# Fitting a nanobody to a nonpolar surface of azurin

A surface rich in methionine, leucine, valine and proline offers few charges or hydrogen-bonding side chains to steer a partner into place. A binder has to exclude water by matching its shape, while accommodating the polar backbone groups of its loops and helices. That is the problem posed by this site on azurin, a copper protein from Pseudomonas aeruginosa.

Target sequence: AECSVDIQGNDQMQFNTNAITVDKSCKQFTVNLSHPGNLPKNVMGHNWVLSTAADMQGVVTDGMASGLDKDYLKPDDSRVIAHTKLIGSGEKDSVTFDVSKLKEGEQYMSFCTFPGHSALMKGTLTLK

Starting nanobody (VHH): QVQLVESGGGLVQAGGSLRLSCAASRYLSDIQFVAWFRRAPGKEREFVAAIVWSDGTTYYADSVKGRFTISRDHAKNTVSLQMNSLRPEDTAVYYCAILARDPGSGSGEYFPYWGQGTRVTVSA

In silico complex, binder last:
């Protein structure tokens, strides 16, 4: 489907892509996150989180402080445009968001907020 | 302020053994887990082993199962990686990572602490 993307977060702290393009014709966009590998959520958990590039570091920092019980996200963080749950190996989660929340020309980042992961697990998201 | 120091690396012949250790420069509280990663020349960093601090549950990459053992000293807050039956493909810089809190920082926040790495070279 052109208004969705399948993303994997693996045991090596990697997403399988570093750039996502959202077509302007999409009314909604869906991210399907999966976790191949063997490591559980408390050791190698991954989520997929979307914010503006300017907000990314604040989201990561506040998420780290929020702990595993909160999926490493500050509850009701208004800077977060969309997010999945935190998942471990063999699990999946999807999120769908309105493309109207995105502005052409704005810089967006998607990333994992598990502590330390955003150093490697981040990428751009662009509305085209 | 907190630094992790890996030790125990070196040169060893295939079939040999090494024991790596990881210690923090200051006391860390509420350790959640400790993990070892490695980076071979020309390759991306890969997971090696982990231990959940509270209950001692261990995880290993398939490539090291049966040969490597991660263990913890709960009283000393130290972690070791016993590496047996070493192979040339185990040649890498090995890094420890600890998810824990530093009470000396004045915050209750968890931080991922990384070491600078220790080199392991396994000759044929």
């Amino acid at each position: 489907a052109e208004c969705s993307v399948d993303i994997q977060g693996n045991d090596q702290m990697q997403f399988n892509t570093n750039a996502i393009t959202v077509d302007k014709s999409c009314k909604q966009f869906t991210v399907n996150l999966s976790h191949p590998g063997n490591l559980p959520k408390n050791v190698m958990g991954h989520n997929w989180v979307l914010s503006t590039a300017a907000d990314m570091q604040g989201v990561v920092t506040d998420g780290m402080a929020s702990g595993l019980d909160k999926d490493y996200l500050k509850p009701d963080d208004s800077r977060v445009i969309a997010h999945t749950k935190l998942i471990g190996s063999g699990e999946k989660d999807s999120v769908t968001f309105d493309v109207s929340k995105l502005k052409e020309g704005e810089q967006y980042m998607s990333f994992c907020t598990f502590p330390g992961h955003s150093a490697l697990m981040k990428g751009t998201l662009t509305l085209k | 302020q907190v630094q992790l120091v890996e030790s125990g690396g070196g040169l060893v012949q295939a079939g040999g053994s090494l024991r790596l250790s990881c210690a923090a420069s200051r006391y860390l509280s509420d350790i959640q887990f400790v993990a070892w990663f490695r980076r071979a020349p020309g390759k991306e960093r890969e997971f090696v082993a982990a231990i959940v601090w509270s209950d001692g549950t261990t995880y290993y990459a398939d490539s090291v199962k049966g040969r490597f053992t991660i263990s913890r000293d709960h009283a000393k807050n130290t972690v070791s990686l016993q590496m047996n039956s070493l192979r040339p493909e185990d040649t890498a810089v090995y890094y420890c990572a600890i998810l824990a809190r530093d009470p000396g920082s004045g915050s209750g926040e968890y931080f991922p602490y990384w070491g600078q790495g220790t080199r392991v070279t396994v000759s044929a």

All structures and outcomes here are computed, with each verdict resting on a predicted interface score and not on an experiment. Residues are numbered sequentially along each chain, not by an antibody scheme. Each trial mutates the running best, initially the starting nanobody, which cannot be placed on azurin with confidence.

## Trial 1: Y59L and E109V

Pairing Y59L in the binder's CDR2 loop with E109V in CDR3 weakens the modelled interaction. An aromatic ring and a negative charge give way to aliphatic side chains. Neither design has a reliable placement, so contacts cannot explain the loss.

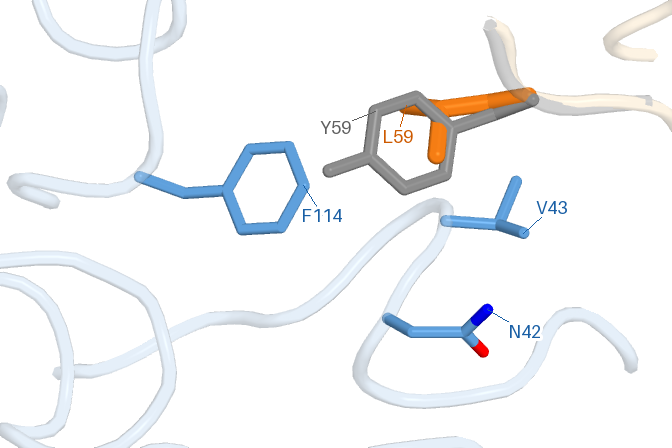
Y59L near target Asn42, Val43 and Phe114, with the old binder laid onto the new pose, the old side chain gray, the new one orange and target residues blue. Dashes in these pictures mark polar contacts in a single prediction; the discussion ignores those that don't recur across predictions.

## Trial 2: Y110I and F111I

With Y110I and F111I, the score is essentially unchanged. Two neighbouring CDR3 aromatics become smaller, branched isoleucines, and the nanobody's position remains uncertain. The pair is not kept.

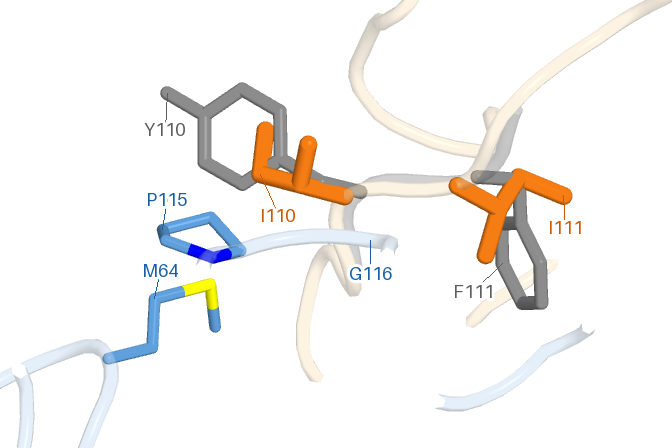
Y110I and F111I with target Met64, Pro115 and Gly116, the old binder overlaid on the new pose.

## Trial 3: V52Q

V52Q is inferior by the score. Glutamine puts a longer, polar side chain in place of a compact CDR2 valine, but there are no trustworthy contacts to show why that costs anything.

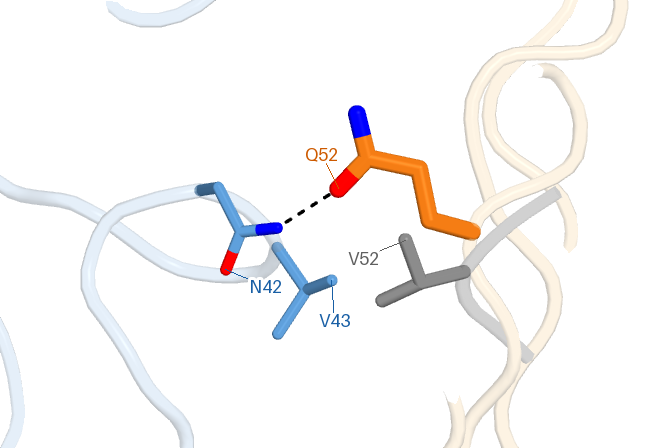
V52Q beside target Asn42 and Val43.

## Trial 4: A100R

The modelled interaction gets weaker with A100R. A methyl group in CDR3 becomes a long, positively charged side chain. The loop may accommodate it poorly, though the geometry is too uncertain to tell.

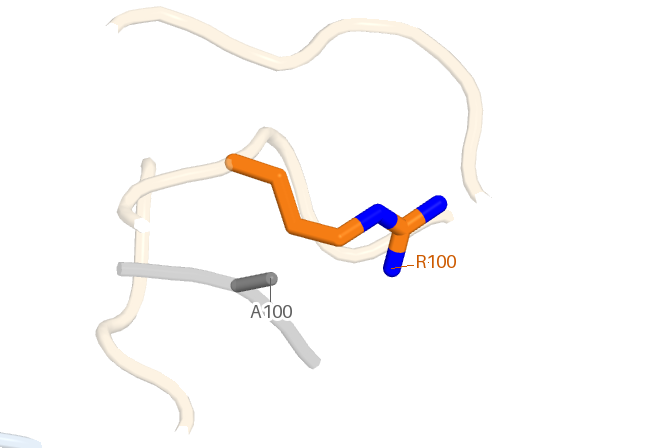
A100R, with no target residue near enough to draw.

## Trial 5: Y110L

Y110L scores below the running best. Leucine keeps this CDR3 position hydrophobic while giving up the ring and hydroxyl. With placement unresolved before and after, the cause stays open.

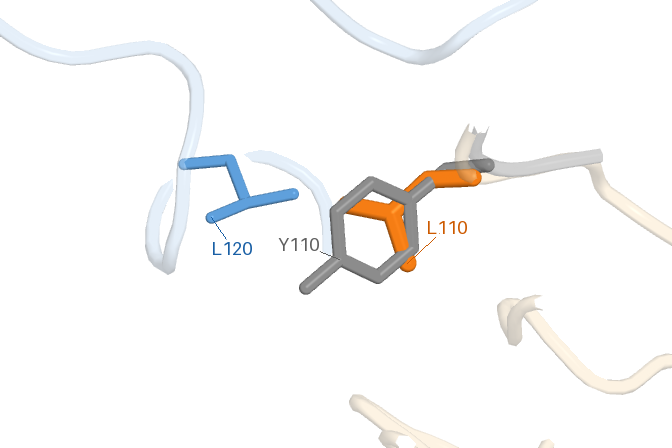
Y110L and target Leu120, with the old binder superimposed on the new pose.

## Trial 6: V52E

V52E leaves the score about level and is not adopted. Glutamate resembles the glutamine of trial 3 in size but carries a negative charge. No dependable contact accounts for their different outcomes.

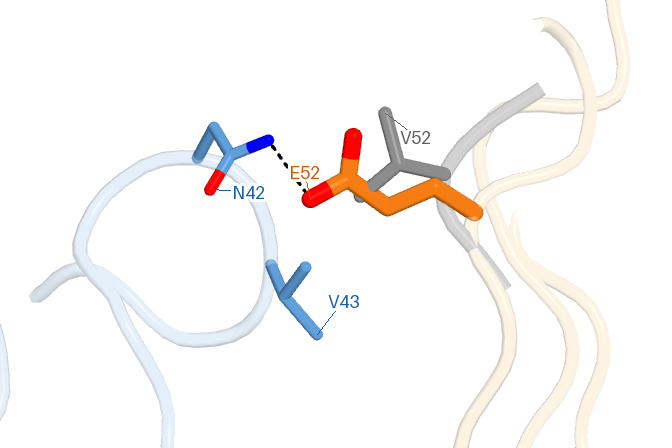
V52E alongside target Asn42 and Val43.

## Trial 7: E109L and P112Y

Together, E109L and P112Y make the modelled interaction slightly weaker. CDR3 loses a charge and trades a backbone-constraining proline for a large aromatic. The complex is still ill defined, and neither mutation can be singled out.

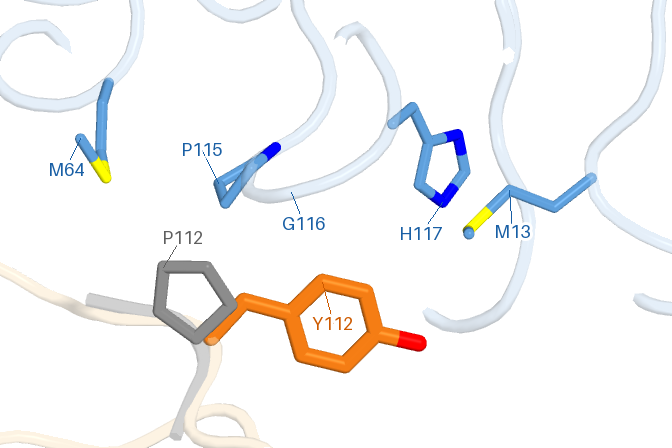
P112Y among target Met13, Met64, Pro115, Gly116 and His117.

## Trial 8: W53Y and G108P

Combining W53Y with G108P makes little difference to the score. A smaller aromatic in CDR2 and a stiffer backbone in CDR3 leave the orientation unsettled. The starting nanobody remains the running best.

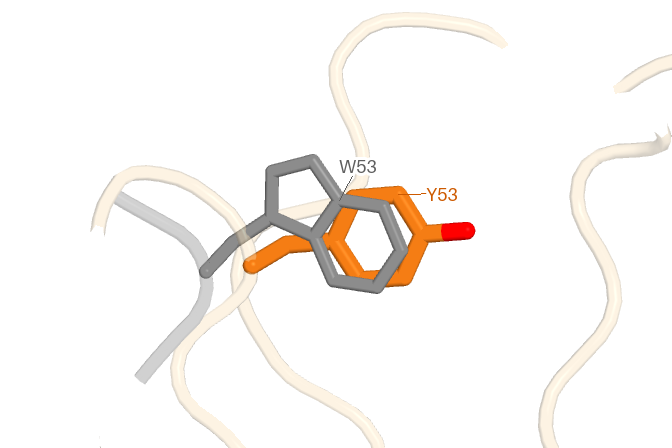
W53Y, with no target residue within drawing range.

## Trial 9: Y110R and F111I

With Y110R and F111I, the modelled interaction gets far stronger, and both mutations are carried forward. The previously unplaced nanobody now has a credible position: its Ile111 rests against target Met64, in a helix, while its Arg110 only grazes that methionine.

Isoleucine is a natural partner for methionine's flexible, nonpolar side chain. Yet trial 2 also contains Ile111 and gains nothing, so the residue at binder position 110 matters. Arginine's marginal contact does not explain its advantage over isoleucine there; an effect on loop shape is one possibility.

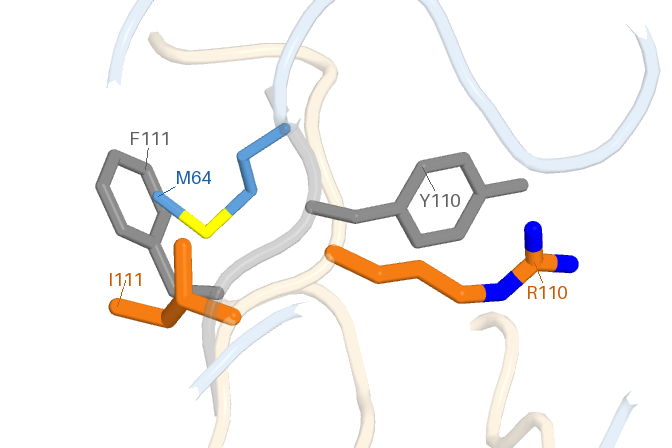
F111I and Y110R beside target Met64.

## Trial 10: F33H and P112L

F33H with P112L is superior by the score and becomes the running best. In CDR1, binder Phe33 lies against target Val43 and Phe114. His33 keeps those contacts and adds hydrogen bonds to the backbone of target Asn42 and Val43, showing how a polar ring can serve both packing and hydrogen bonding.

In CDR3, binder Pro112 meets target Pro115 and Gly116, whereas Leu112 retains the Gly116 contact. The hydrogen bonds may contribute to the gain, but the two mutations are not tested separately.

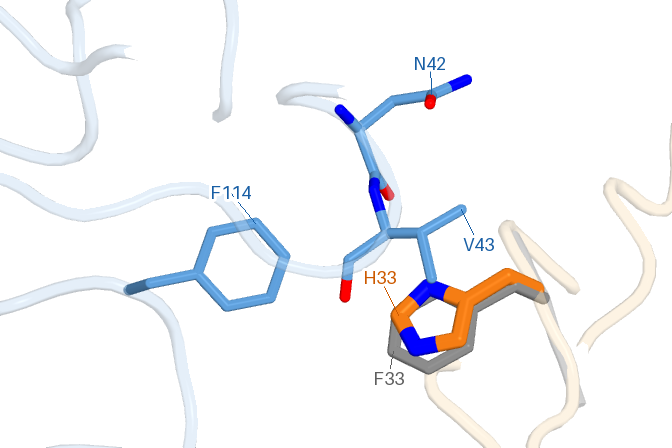
F33H with target Asn42, Val43 and Phe114.

## Trial 11: Q32I and L99W

Introducing Q32I and L99W greatly weakens the modelled interaction. Beforehand, binder Gln32 in CDR1 hydrogen-bonds to target Tyr72 and the backbone of target Asn42, while binder Leu99 in CDR3 nestles against target Phe114 and Pro115. Afterwards, no reliable placement remains. Isoleucine's side chain cannot form those bonds, and tryptophan may be too bulky for leucine's space, so either could be responsible.

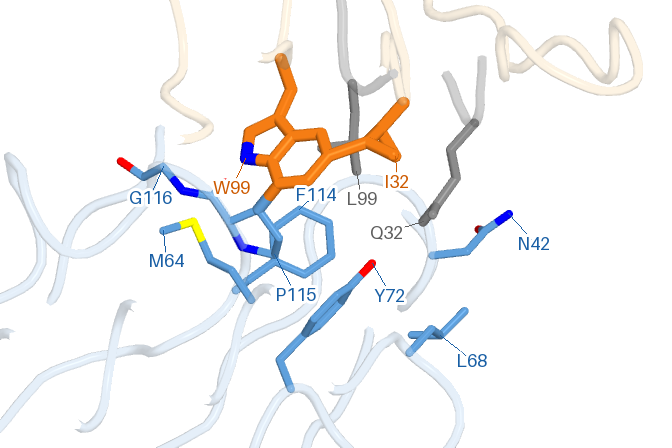
L99W and Q32I amid target residues including Asn42, Tyr72, Phe114 and Pro115.

## Trial 12: A50I and Y59I

The CDR2 pair A50I and Y59I is far inferior by the score. In the running best, binder Ala50 just brushes target Val43, and binder Tyr59 covers target Leu39 and Pro40. The mutant no longer docks convincingly. Crowding at position 50 and loss of the flat ring at 59 are both plausible causes.

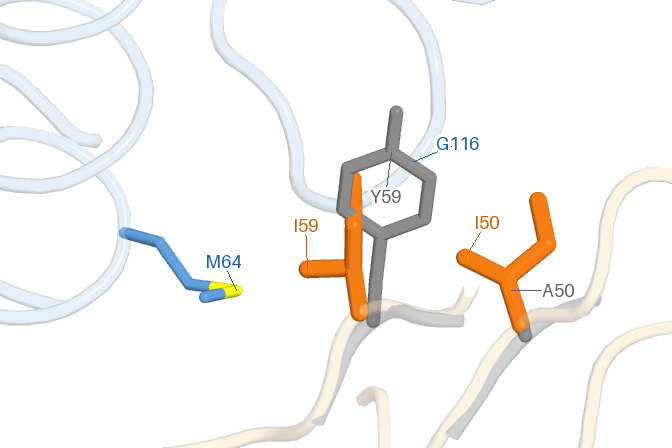
Y59I and A50I with target Met64 and Gly116, the old binder laid onto the new pose.

## Trial 13: E109L

E109L strengthens the modelled interaction and is kept. Binder Glu109 and its replacement Leu109 both lie against the target's helical Met64 and Ala65. Those side chains offer nothing to compensate a partly buried carboxylate, so leucine probably covers them at a lower cost in lost hydration. Trial 7 includes the same mutation, but alongside P112Y and in a nanobody with no settled position.

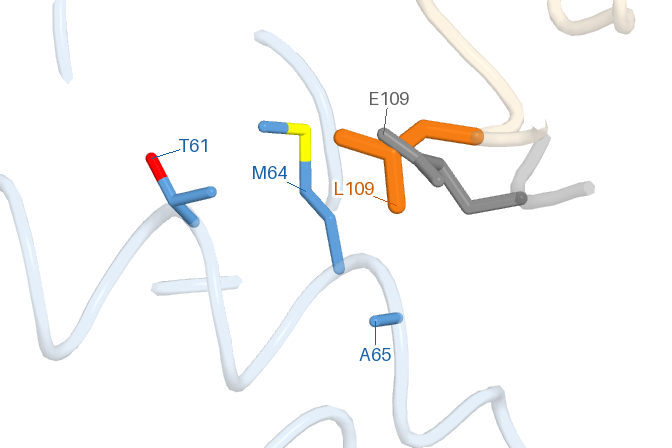
E109L near target Thr61, Met64 and Ala65.

## Trial 14: Y59L

Y59L on its own makes the modelled interaction much weaker. Binder Leu59 still touches tyrosine's partners, target Leu39 and Pro40, and also reaches target Val43. The losses appear elsewhere: binder His33 gives up its hydrogen bond to the target's Val43 backbone, and binder Trp114 loses contact with target Met13. This suggests that tyrosine helps set the angle of the whole nanobody.

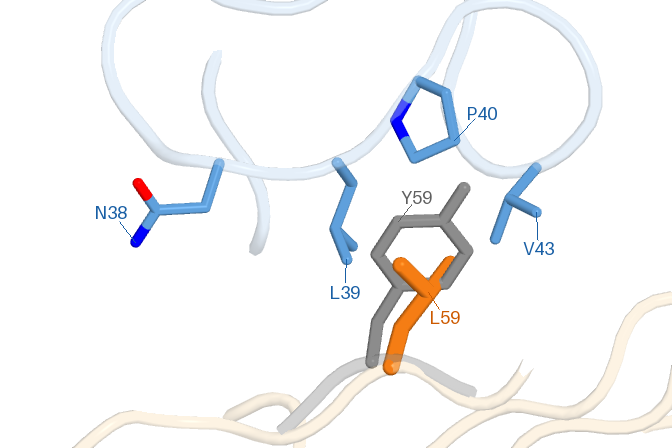
Y59L with target Asn38, Leu39, Pro40 and Val43.

## Trial 15: Y59I

The score falls steeply with Y59I. Where binder Tyr59 sits over target Leu39 and Pro40, the isoleucine variant has no dependable arrangement at all, even without trial 12's A50I. Since leucine also fares badly, hydrophobicity alone seems insufficient. A broad aromatic face may fit the target's proline ring better than a branched chain does.

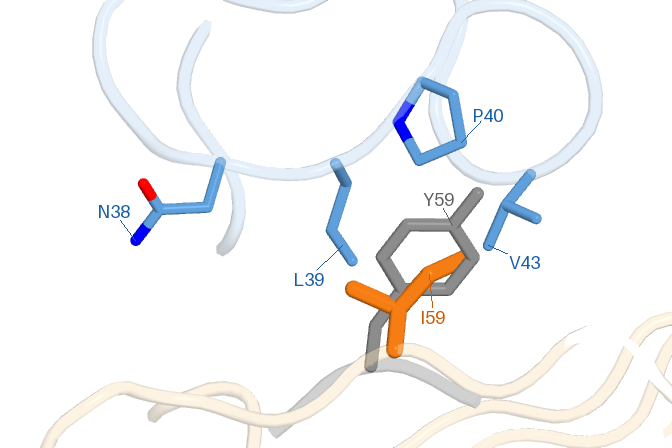
Y59I beside target Asn38, Leu39, Pro40 and Val43.

## Trial 16: A50Y

A50Y leaves the design far inferior by the score. Binder Ala50's light touch on target Val43 gives way to an uncertain complex. A marginal contact need not mean spare room: tyrosine probably crowds the target or neighbouring binder residues, as isoleucine may in trial 12.

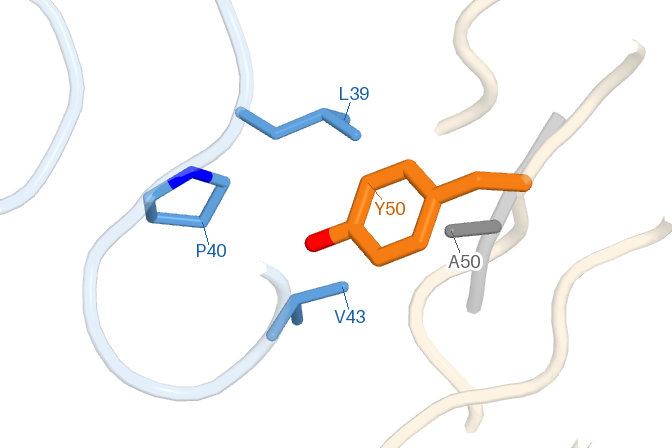
A50Y near target Leu39, Pro40 and Val43.

## Trial 17: R110L

With R110L, the modelled interaction gets slightly stronger, and the mutation is retained. Binder Arg110 skims target Met64 and Pro115; Leu110 does likewise and lightly touches target Tyr72. Meanwhile, binder His33 loses its hydrogen bond to the target's Asn42 backbone.

These contacts do not clearly explain the small gain, but a positive charge at position 110 appears unnecessary here. Leucine scores below tyrosine in trial 5, where both the comparison and the surrounding sequence differ.

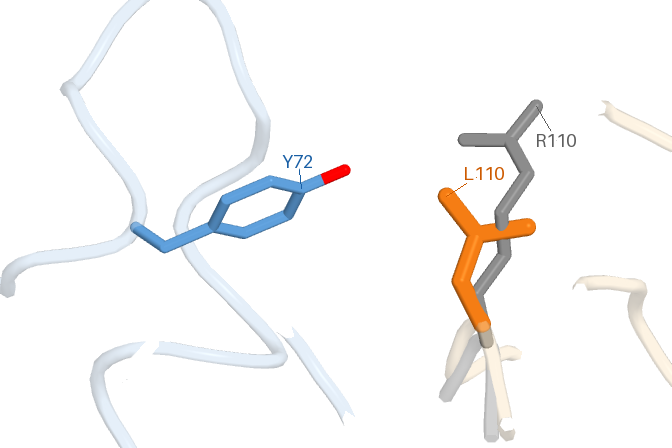
R110L beside target Tyr72.

## The resulting design and what azurin asks of a binder

The overall best design comes from trial 17. It carries F33H, E109L, Y110L, F111I and P112L relative to the start, is far superior by the score, and has a confidently predicted interface.

Final sequence: QVQLVESGGGLVQAGGSLRLSCAASRYLSDIQHVAWFRRAPGKEREFVAAIVWSDGTTYYADSVKGRFTISRDHAKNTVSLQMNSLRPEDTAVYYCAILARDPGSGSGLLILYWGQGTRVTVSA

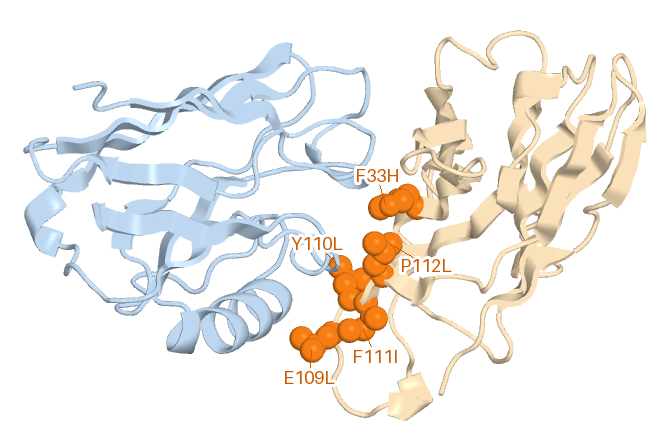
The whole final complex, with azurin pale blue, the nanobody pale orange and side chains that differ from the start as orange spheres.

The predictions favor aliphatic side chains along CDR3. Binder Leu99 meets target Phe114 and Pro115, binder Leu109 covers target Met64 and Ala65, and binder Leu112 lies against target Met13 and Gly116. Binder positions 110 and 111 are best considered together, with leucine or arginine preceding isoleucine.

The nanobody's framework also takes part, although no trial varies it. Its Phe37 contacts target Met44, its Phe47 target Asp11 and Leu39, and its Trp114 target Met13, while its Arg45 hydrogen-bonds to the backbone of target Gln12.

In the other binder loops, the favored arrangement has histidine at 33 against target Val43 and Phe114, tyrosine at 59 over target Leu39 and Pro40, and a small residue at 50. The predictions argue against branched aliphatics at 59, bulk at 50, glutamate at 109 in the docked design, and the combination of Q32I with L99W. They favor nonpolar coverage where its shape fits this surface.